# A minibinder against ribosomal-protein-alanine N-acetyltransferase

The surface this minibinder covered was a stretch of β-strands and their connecting loops, with a helix alongside, on the ribosomal-protein-alanine N-acetyltransferase from Reinekea. It offered aliphatic and aromatic side chains interspersed with acids and glutamines. The 67-residue binder met it mainly through its third and fourth helices and the loop between them.

The target sequence: MTLSLVPALASELPYLAQLSSQSLDSTLGSDALQSYLIQQALFSLHAEGQPIGLLVQQVVLDEAELIQILIDPLFCGRGFAASALTYWHRGLALQGVSRVVLEVRQTNMPALALYQRAGYQSVGMRKNYYHYADSLVDAWVMALNLPAGPQGA

The starting binder: MAEVYKELKPEEREVVAELIEEVGSPIELRDRLKELFFERGIRDAHLRHGVTQAAIRELEEKQRRAQ

In silico complex, binder last:
């Protein structure tokens, strides 16, 4: 299986925007995705020669934030999100990023399991932080320290 | 960059300006801004990162002028 995480192409935006609009876990509309693409913060996950997901990042100094990761429902349950994180973390380490952070609502059990398996640890909690389904939901702040690049480990 | 500050309330812009004068490093500025965003309920990632990048740029310019 050929799996890759690459900077998104403008030609992929219609597909990625549709994927985002159909997801209950995403608030990113077309304009936001276009802005992230221009900033080189939007990645496309490819499997078997086609796009199957997206990853949005922001990097400030030695730290990256995972803004969003989505897999096309037709490809869920195959470990592709975990593989995308692995490729993404390796790329970040090669760029000199030493730490990754994210925020995730505490009721998002699949995402929590994904991040825990990837080695993220909770470093904080934001009480009543997200508006979700007419209520406020707590969010975990999670972090992962990245090793020095592959040669320096 | 300066344009992104227009998305902040005047008192929030003043806090950013104070932090730029107060902190000694870009990493400290980033971390202090995270506290501001949390305290003010500023959750939008594009806004948070835009303000942070603009503020770090201002700090670095201030530090170059002091050399």
């Amino acid at each position: 299986m050929t799996l890759s995480l690459v900077p998104a192409l403008a030609s992929e935006l219609p597909y990625l925007a549709q994927l985002s609009s159909q997801s209950l876990d995403s608030t990113l509309g077309s304009d936001a995705l276009q802005s992230y693409l221009i900033q080189q913060a939007l990645f496309s996950l490819h499997a078997e020669g086609q796009p199957i997901g997206l990853l949005v990042q922001q990097v400030v100094l030695d730290e990256a934030e995972l803004i969003q990761i989505l897999i096309d429902p037709l490809f869920c349950g195959r470990g592709f999100a975990a593989s995308a994180l692995t490729y993404w973390h390796r790329g970040l380490a090669l760029q000199g990023v030493s730490r990754v952070v994210l925020e995730v609502r505490q009721t998002n059990m699949p995402a929590l399991a994904l991040y825990q398996r990837a080695g993220y640890q909770s470093v904080g909690m934001r009480k009543n932080y997200y508006h979700y389904a007419d209520s406020l939901v707590d969010a975990w702040v999670m972090a992962l320290n990245l090793p020095a690049g592959p040669q320096g480990a | 960059m300066a344009e992104v500050y227009k998305e902040l309330k005047p008192e929030e812009r003043e806090v950013v300006a104070e932090l730029i004068e107060e902190v000694g490093s870009p990493i400290e500025l980033r971390d202090r801004l995270k506290e501001l965003f949390f305290e003010r309920g500023i959750r939008d990632a594009h806004l948070r990162h835009g303000v942070t990048q603009a503020a770090i740029r201002e700090l670095e310019e201030k530090q170059r002028r002091a050399q």

All structures and binding effects here were computed, and none was measured. Each variant carried mutations in the binder and was compared with its parent, the best design up to that point.

## Helices 3 and 4 along the target's V60 and L61

We begin with H49→Y, which ranked better than the starting design. On helix 4, the histidine had rested against the target's Q58 and E65 and hydrogen-bonded to E65. Tyrosine gave up E65, kept Q58 and reached V60, while the binder's H46 settled against target Y36. The larger ring probably covered this partly nonpolar patch well enough to outweigh the lost bond. This variant became the parent.

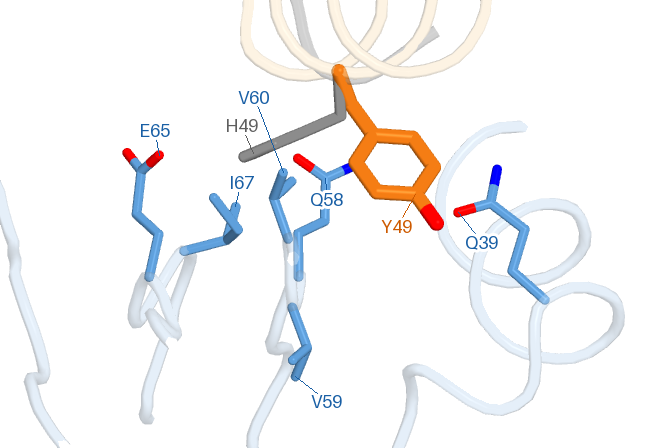
H49→Y near target Q58, V60 and E65, with the old side chain in gray, the new one in orange and target residues in blue. Here and below, any dashes link polar atoms that lie close in one sampled model; the discussion ignores those that don't recur across predictions.

A turn along the same helix, T52→M made no appreciable difference to the ranking. Threonine had only grazed target V60, and methionine lay properly against it. Elsewhere, binder Y49 picked up contact and a hydrogen bond with target E65, while binder H46 left Y36. These shifts may have offset one another, and T52 stayed.

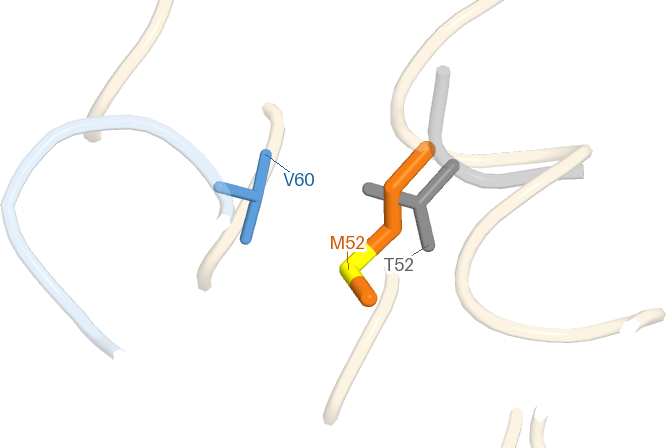
T52→M beside target V60.

On helix 3, I27→V also ranked about level with the parent. Isoleucine had brushed the target's loop residues L61 and D62, and valine brushed only L61. With so little contact to begin with, a shorter side chain apparently cost little. The mutation was not kept.

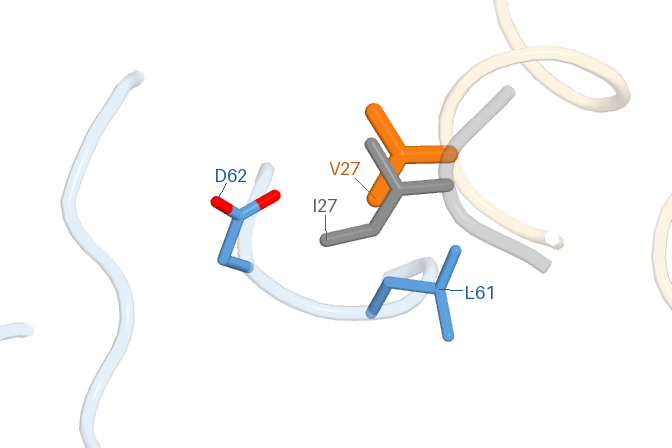
I27→V beside target L61 and D62.

The pair I27→K + Q53→M gave a predicted gain. Lysine lay against target L61 and D62 and formed a salt bridge with D62, using both its hydrocarbon stem and its charged tip. On helix 4, methionine turned glutamine's glancing touch on target V60 into close packing. Either could have helped, and this variant alone could not divide the credit. Both passed into the new parent.

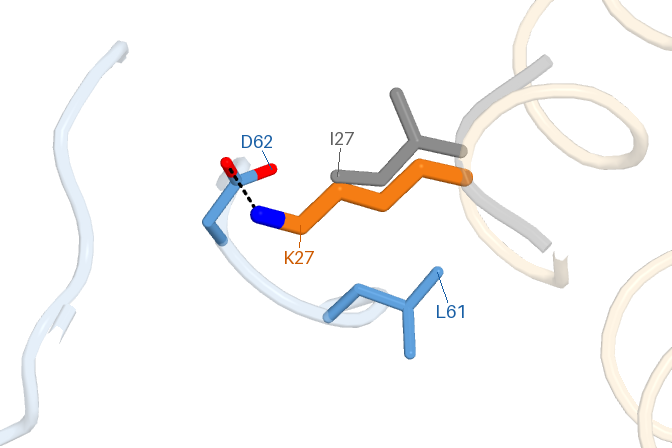
I27→K, one mutation of the pair, beside target L61 and D62.

## Around the target's E65 and I67

P26→D + R48→E ranked far worse. In the parent, P26 on helix 3 had leaned on target L61, and R48 on helix 4 had formed a salt bridge with target E65. The variant could not be placed on the target with confidence, so its contacts were unknown. An acid beside a leucine and another facing a glutamate were both plausible liabilities. Neither was retained.

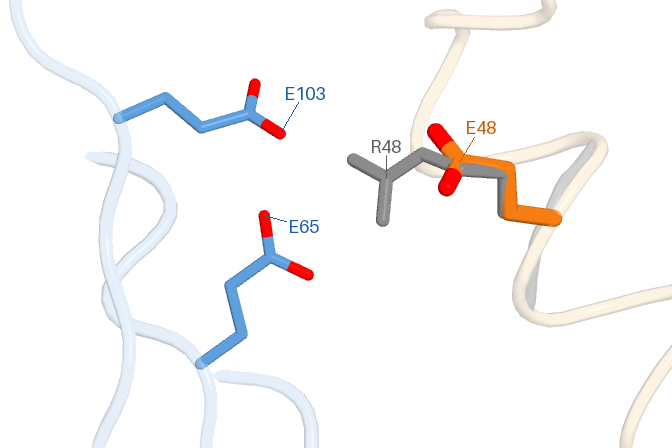
R48→E near target E65 and E103, with the variant superimposed on the parent's pose.

A large predicted loss came with K27→L + A45→W. Leucine still met target L61 but could not keep the salt bridge to D62. Alanine, on helix 4, had sat lightly against target Y36, Q58 and I67, whereas tryptophan pressed on I67. The binder's K34 also came close to the like-charged target R99. The bulky ring may have pushed the binder out of position, though the two mutations were confounded. The parent stood.

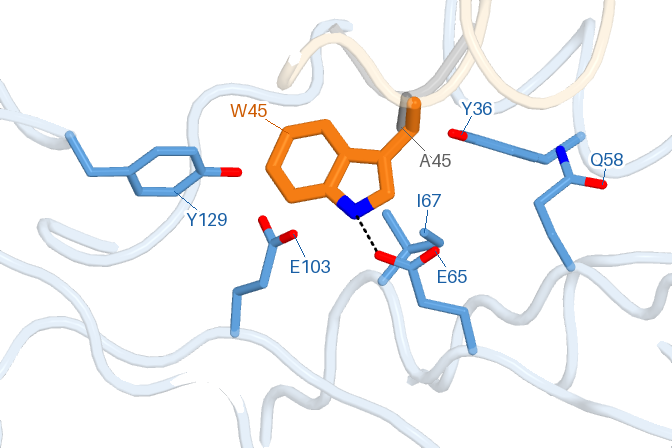
A45→W among target Y36, Q58, E65 and I67.

By itself, R48→G was predicted to impair binding and was discarded. Glycine lost the salt bridge to target E65 and made no lasting contact. Binder R30 gained packing on target E63, and binder H46 a hydrogen bond to Q39, without making up the difference. The charge pair probably mattered, although glycine can also destabilize a helix.

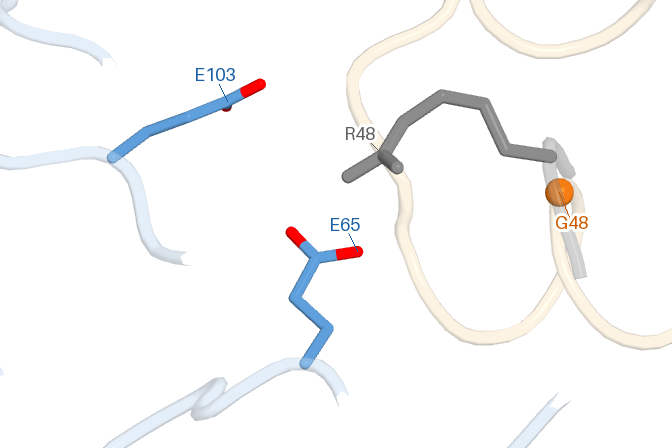
R48→G near target E65 and E103.

A45→L ranked far below the parent. Like tryptophan, leucine replaced alanine's light touches with packing against target I67. On paper, that was an attractive hydrophobic contact. With no second mutation to blame this time, the likeliest reading was that the site had little room for a large side chain. Alanine remained.

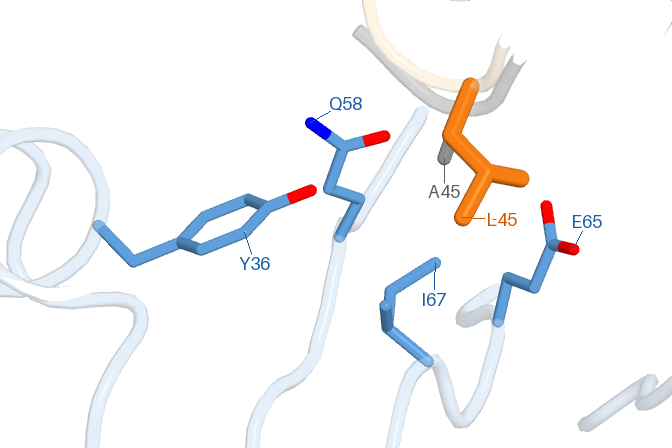
A45→L among target Y36, Q58, E65 and I67.

## The periphery and the target's R126

V23→G left predicted binding essentially unchanged. This position lay in a binder loop, and neither valine nor glycine held any persistent contact with the target. The parent kept its valine.

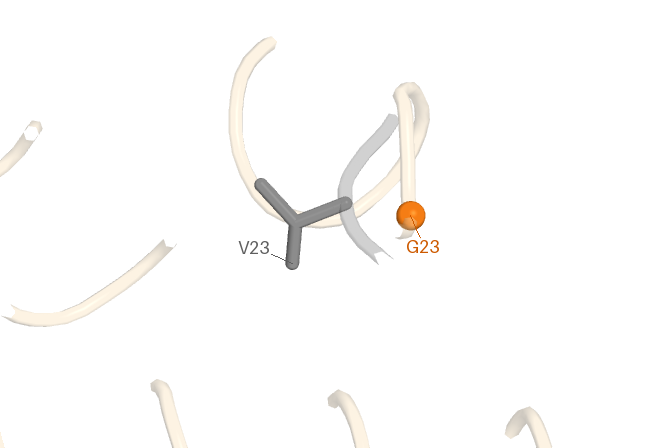
V23→G, with no target residue near enough to be drawn.

F38→L ranked about the same as the parent and was not adopted. From helix 3, both side chains lay against target R126. An aromatic ring can stack on arginine, but an aliphatic surface seemed to serve equally well here.

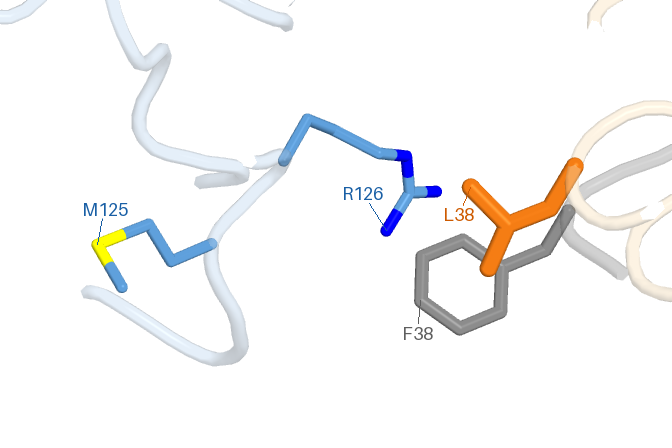
F38→L beside target M125 and R126.

## The strand at Q58 and its flanking loops

With Y49→K, the design was predicted to bind far more weakly. Tyrosine had covered target Q58 and V60, and with lysine the model found no reliable placement for the binder. Although the target had acids nearby, a flexible, charged chain was presumably a poor substitute for a broad ring. Y49 stayed.

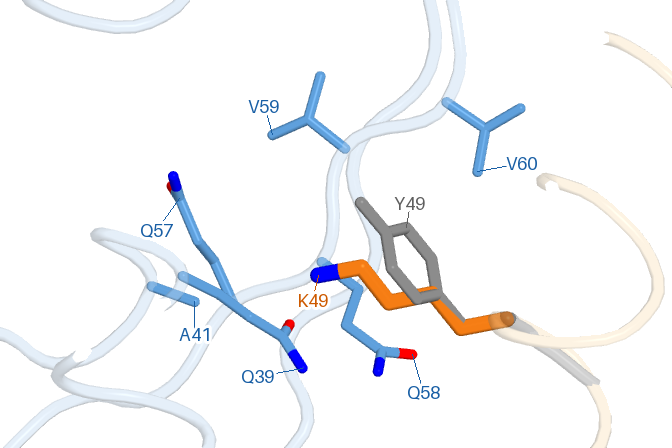
Y49→K near target Q58, V59 and V60, with the variant superimposed on the parent's pose.

R43→H + I56→V produced a predicted loss. In the loop between the binder's helices, arginine had packed against target Y129 and hydrogen-bonded to its backbone. Histidine kept the packing, but the hydrogen bond to Y129 now came from the binder's own backbone. On helix 4, valine scarcely reached target L61, which isoleucine had contacted well. Either shortening could have been responsible, and both were dropped.

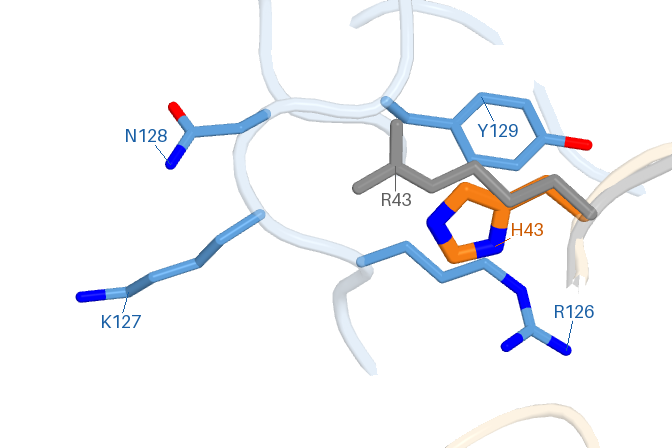
R43→H beside target R126, K127, N128 and Y129.

The combination K27→I + R48→L ranked much worse. Isoleucine kept contact with target L61 but lost D62, while leucine found no stable partner in place of E65. Binder T52 also slipped off target V60, and binder H46 gained a hydrogen bond to Q39. Salt bridges had gone from both helices at once, so this result alone could not say which mattered. The parent was unchanged.

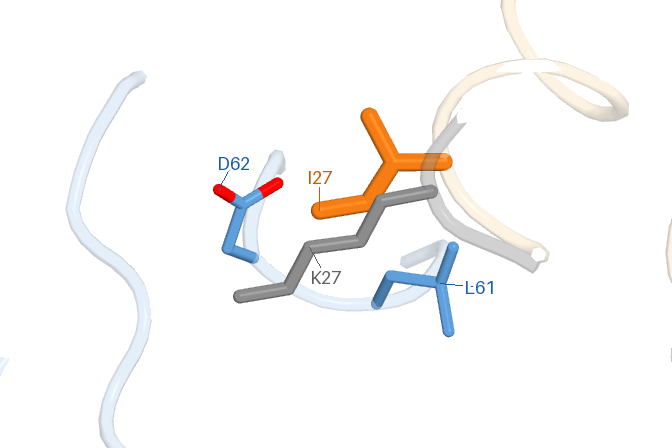
K27→I, one mutation of the pair, beside target L61 and D62.

K27→Q + K34→H was predicted to impair binding severely. Glutamine stayed against target L61 without pairing with D62. Farther along helix 3, histidine lost lysine's salt bridge to target E63 and no longer engaged the target consistently. Removing positive charge opposite these neighboring acids was a plausible cause, and both lysines were retained.

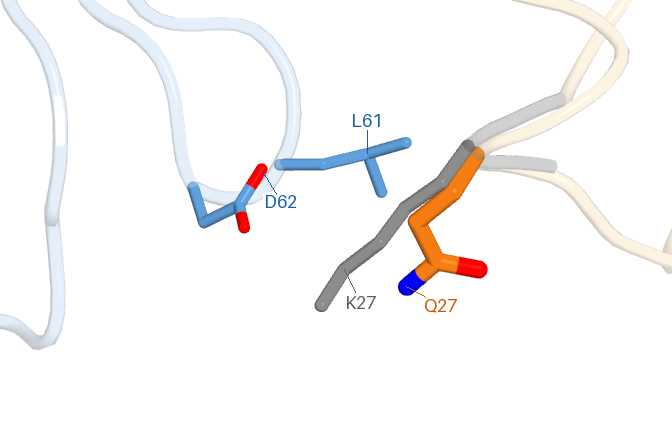
K27→Q, one mutation of the pair, beside target L61 and D62.

Y49→R ranked worse than the parent. Arginine still covered target Q58 and V60, and added hydrogen bonds to Q58 and the backbone of V59. Binder A45 closed on target I67 and binder H46 bonded to Q39, while binder T52 lost V60. The contacts alone did not explain the loss. Perhaps arginine's flat tip imitated a ring better than lysine had, but at a cost in flexibility and buried charge. Tyrosine was kept.

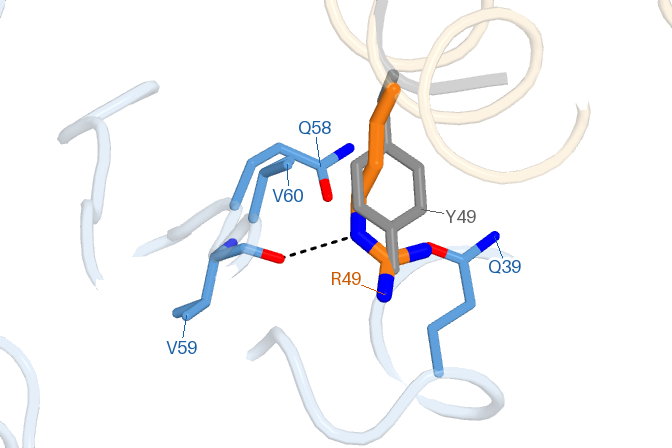
Y49→R near target Q39, Q58, V59 and V60.

On its own, K27→I was predicted to be roughly neutral, so lysine stayed. Isoleucine gave up the salt bridge and only skimmed target L61 and D62, yet the ranking held. This suggested that Q53→M had supplied most of the earlier gain, and that R48→L had driven the loss when paired with K27→I. It also cast suspicion on K34→H, although that mutation was never tested alone.

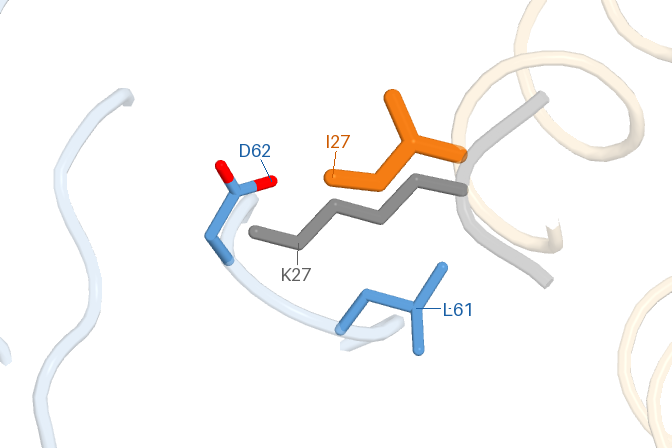
K27→I as a single mutation, beside target L61 and D62.

Y49→S brought a large predicted loss and was set aside. Serine touched and hydrogen-bonded to target Q58 but fell short of V60. As with arginine, binder A45 met target I67 and binder H46 bonded to Q39. Taken together, the variants at position 49 suggested that a broad, neutral ring was worth more than added hydrogen bonds.

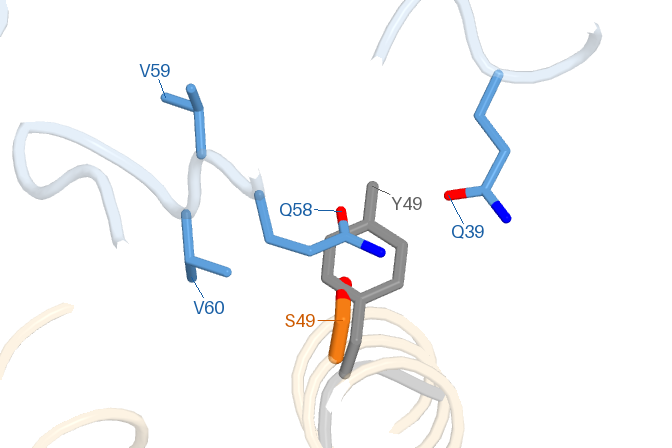
Y49→S near target Q39, Q58, V59 and V60.

## The target's helix and the edge of the site

H46→Q was predicted to bind more tightly. Histidine, on helix 4, had rested against target Y36. Glutamine preserved that contact and hydrogen-bonded to both Q39 on the target's helix and Q58 on its strand. A flexible amide can donate and accept at once, which probably suited these glutamine partners. Linking them may have been the key, since a bond to Q39 alone had appeared in several poorer variants. This design became the parent.

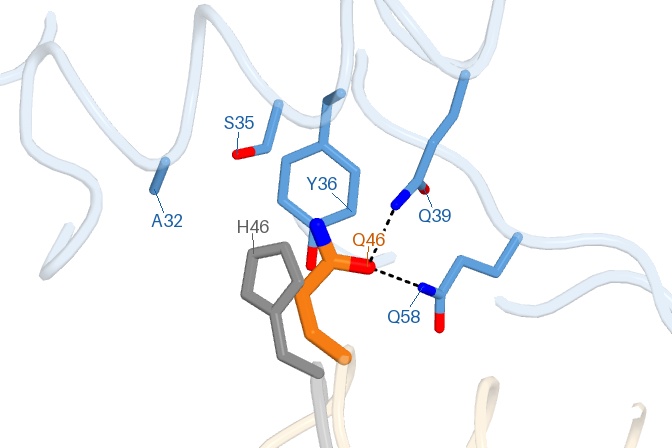
H46→Q among target S35, Y36, Q39 and Q58.

Repeated on the new parent, F38→L again made no clear difference to the ranking. Leucine lay against target R126 as phenylalanine had, reinforcing the impression that this contact did not need a ring. F38 remained.

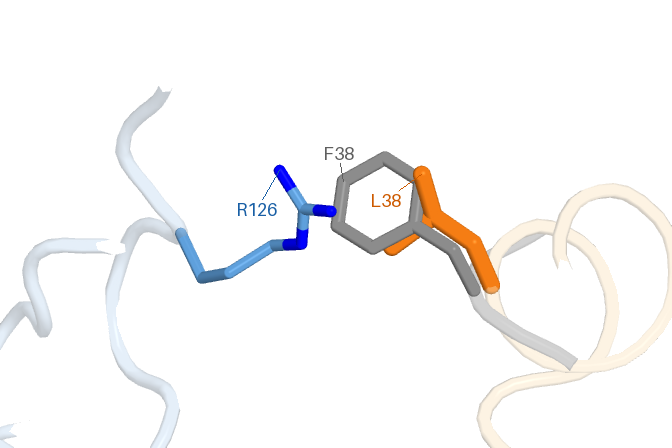
F38→L beside target R126.

## What this target wants from a binder

The best design overall carried I27→K + H46→Q + H49→Y + Q53→M. It ranked far better than the start, and its interface was predicted with confidence.

Its sequence: MAEVYKELKPEEREVVAELIEEVGSPKELRDRLKELFFERGIRDAQLRYGVTMAAIRELEEKQRRAQ

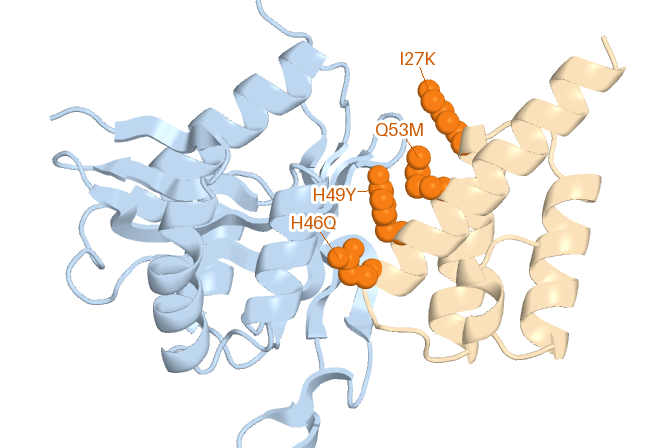
The final complex, with the target in pale blue, the binder in pale orange and side chains that differ from the start as orange spheres.

The predictions favored a covering of neutral side chains over the target's Q58, V60 and L61. Tyrosine was the best residue tried at binder position 49, with M53 and T52 beside it on V60, and P26 and I56 against L61. At binder position 46, they favored an amide that could rest on target Y36 while linking Q39 and Q58.

Around this patch, they favored positive charge facing the target's acids. The clearest case was binder R48 opposite E65, with less direct support for binder K34 opposite E63. Binder R30, which paired with D62 and bonded to the backbone of V60, was never varied, and binder R43 on Y129 was changed only as part of a pair. Binder positions 23, 27, 38 and 52 tolerated the single substitutions tried.

The predictions argued against bulk at binder position 45, where alanine fared best, against removing or reversing the charge at 48, and against a small or positively charged side chain in place of the ring at 49.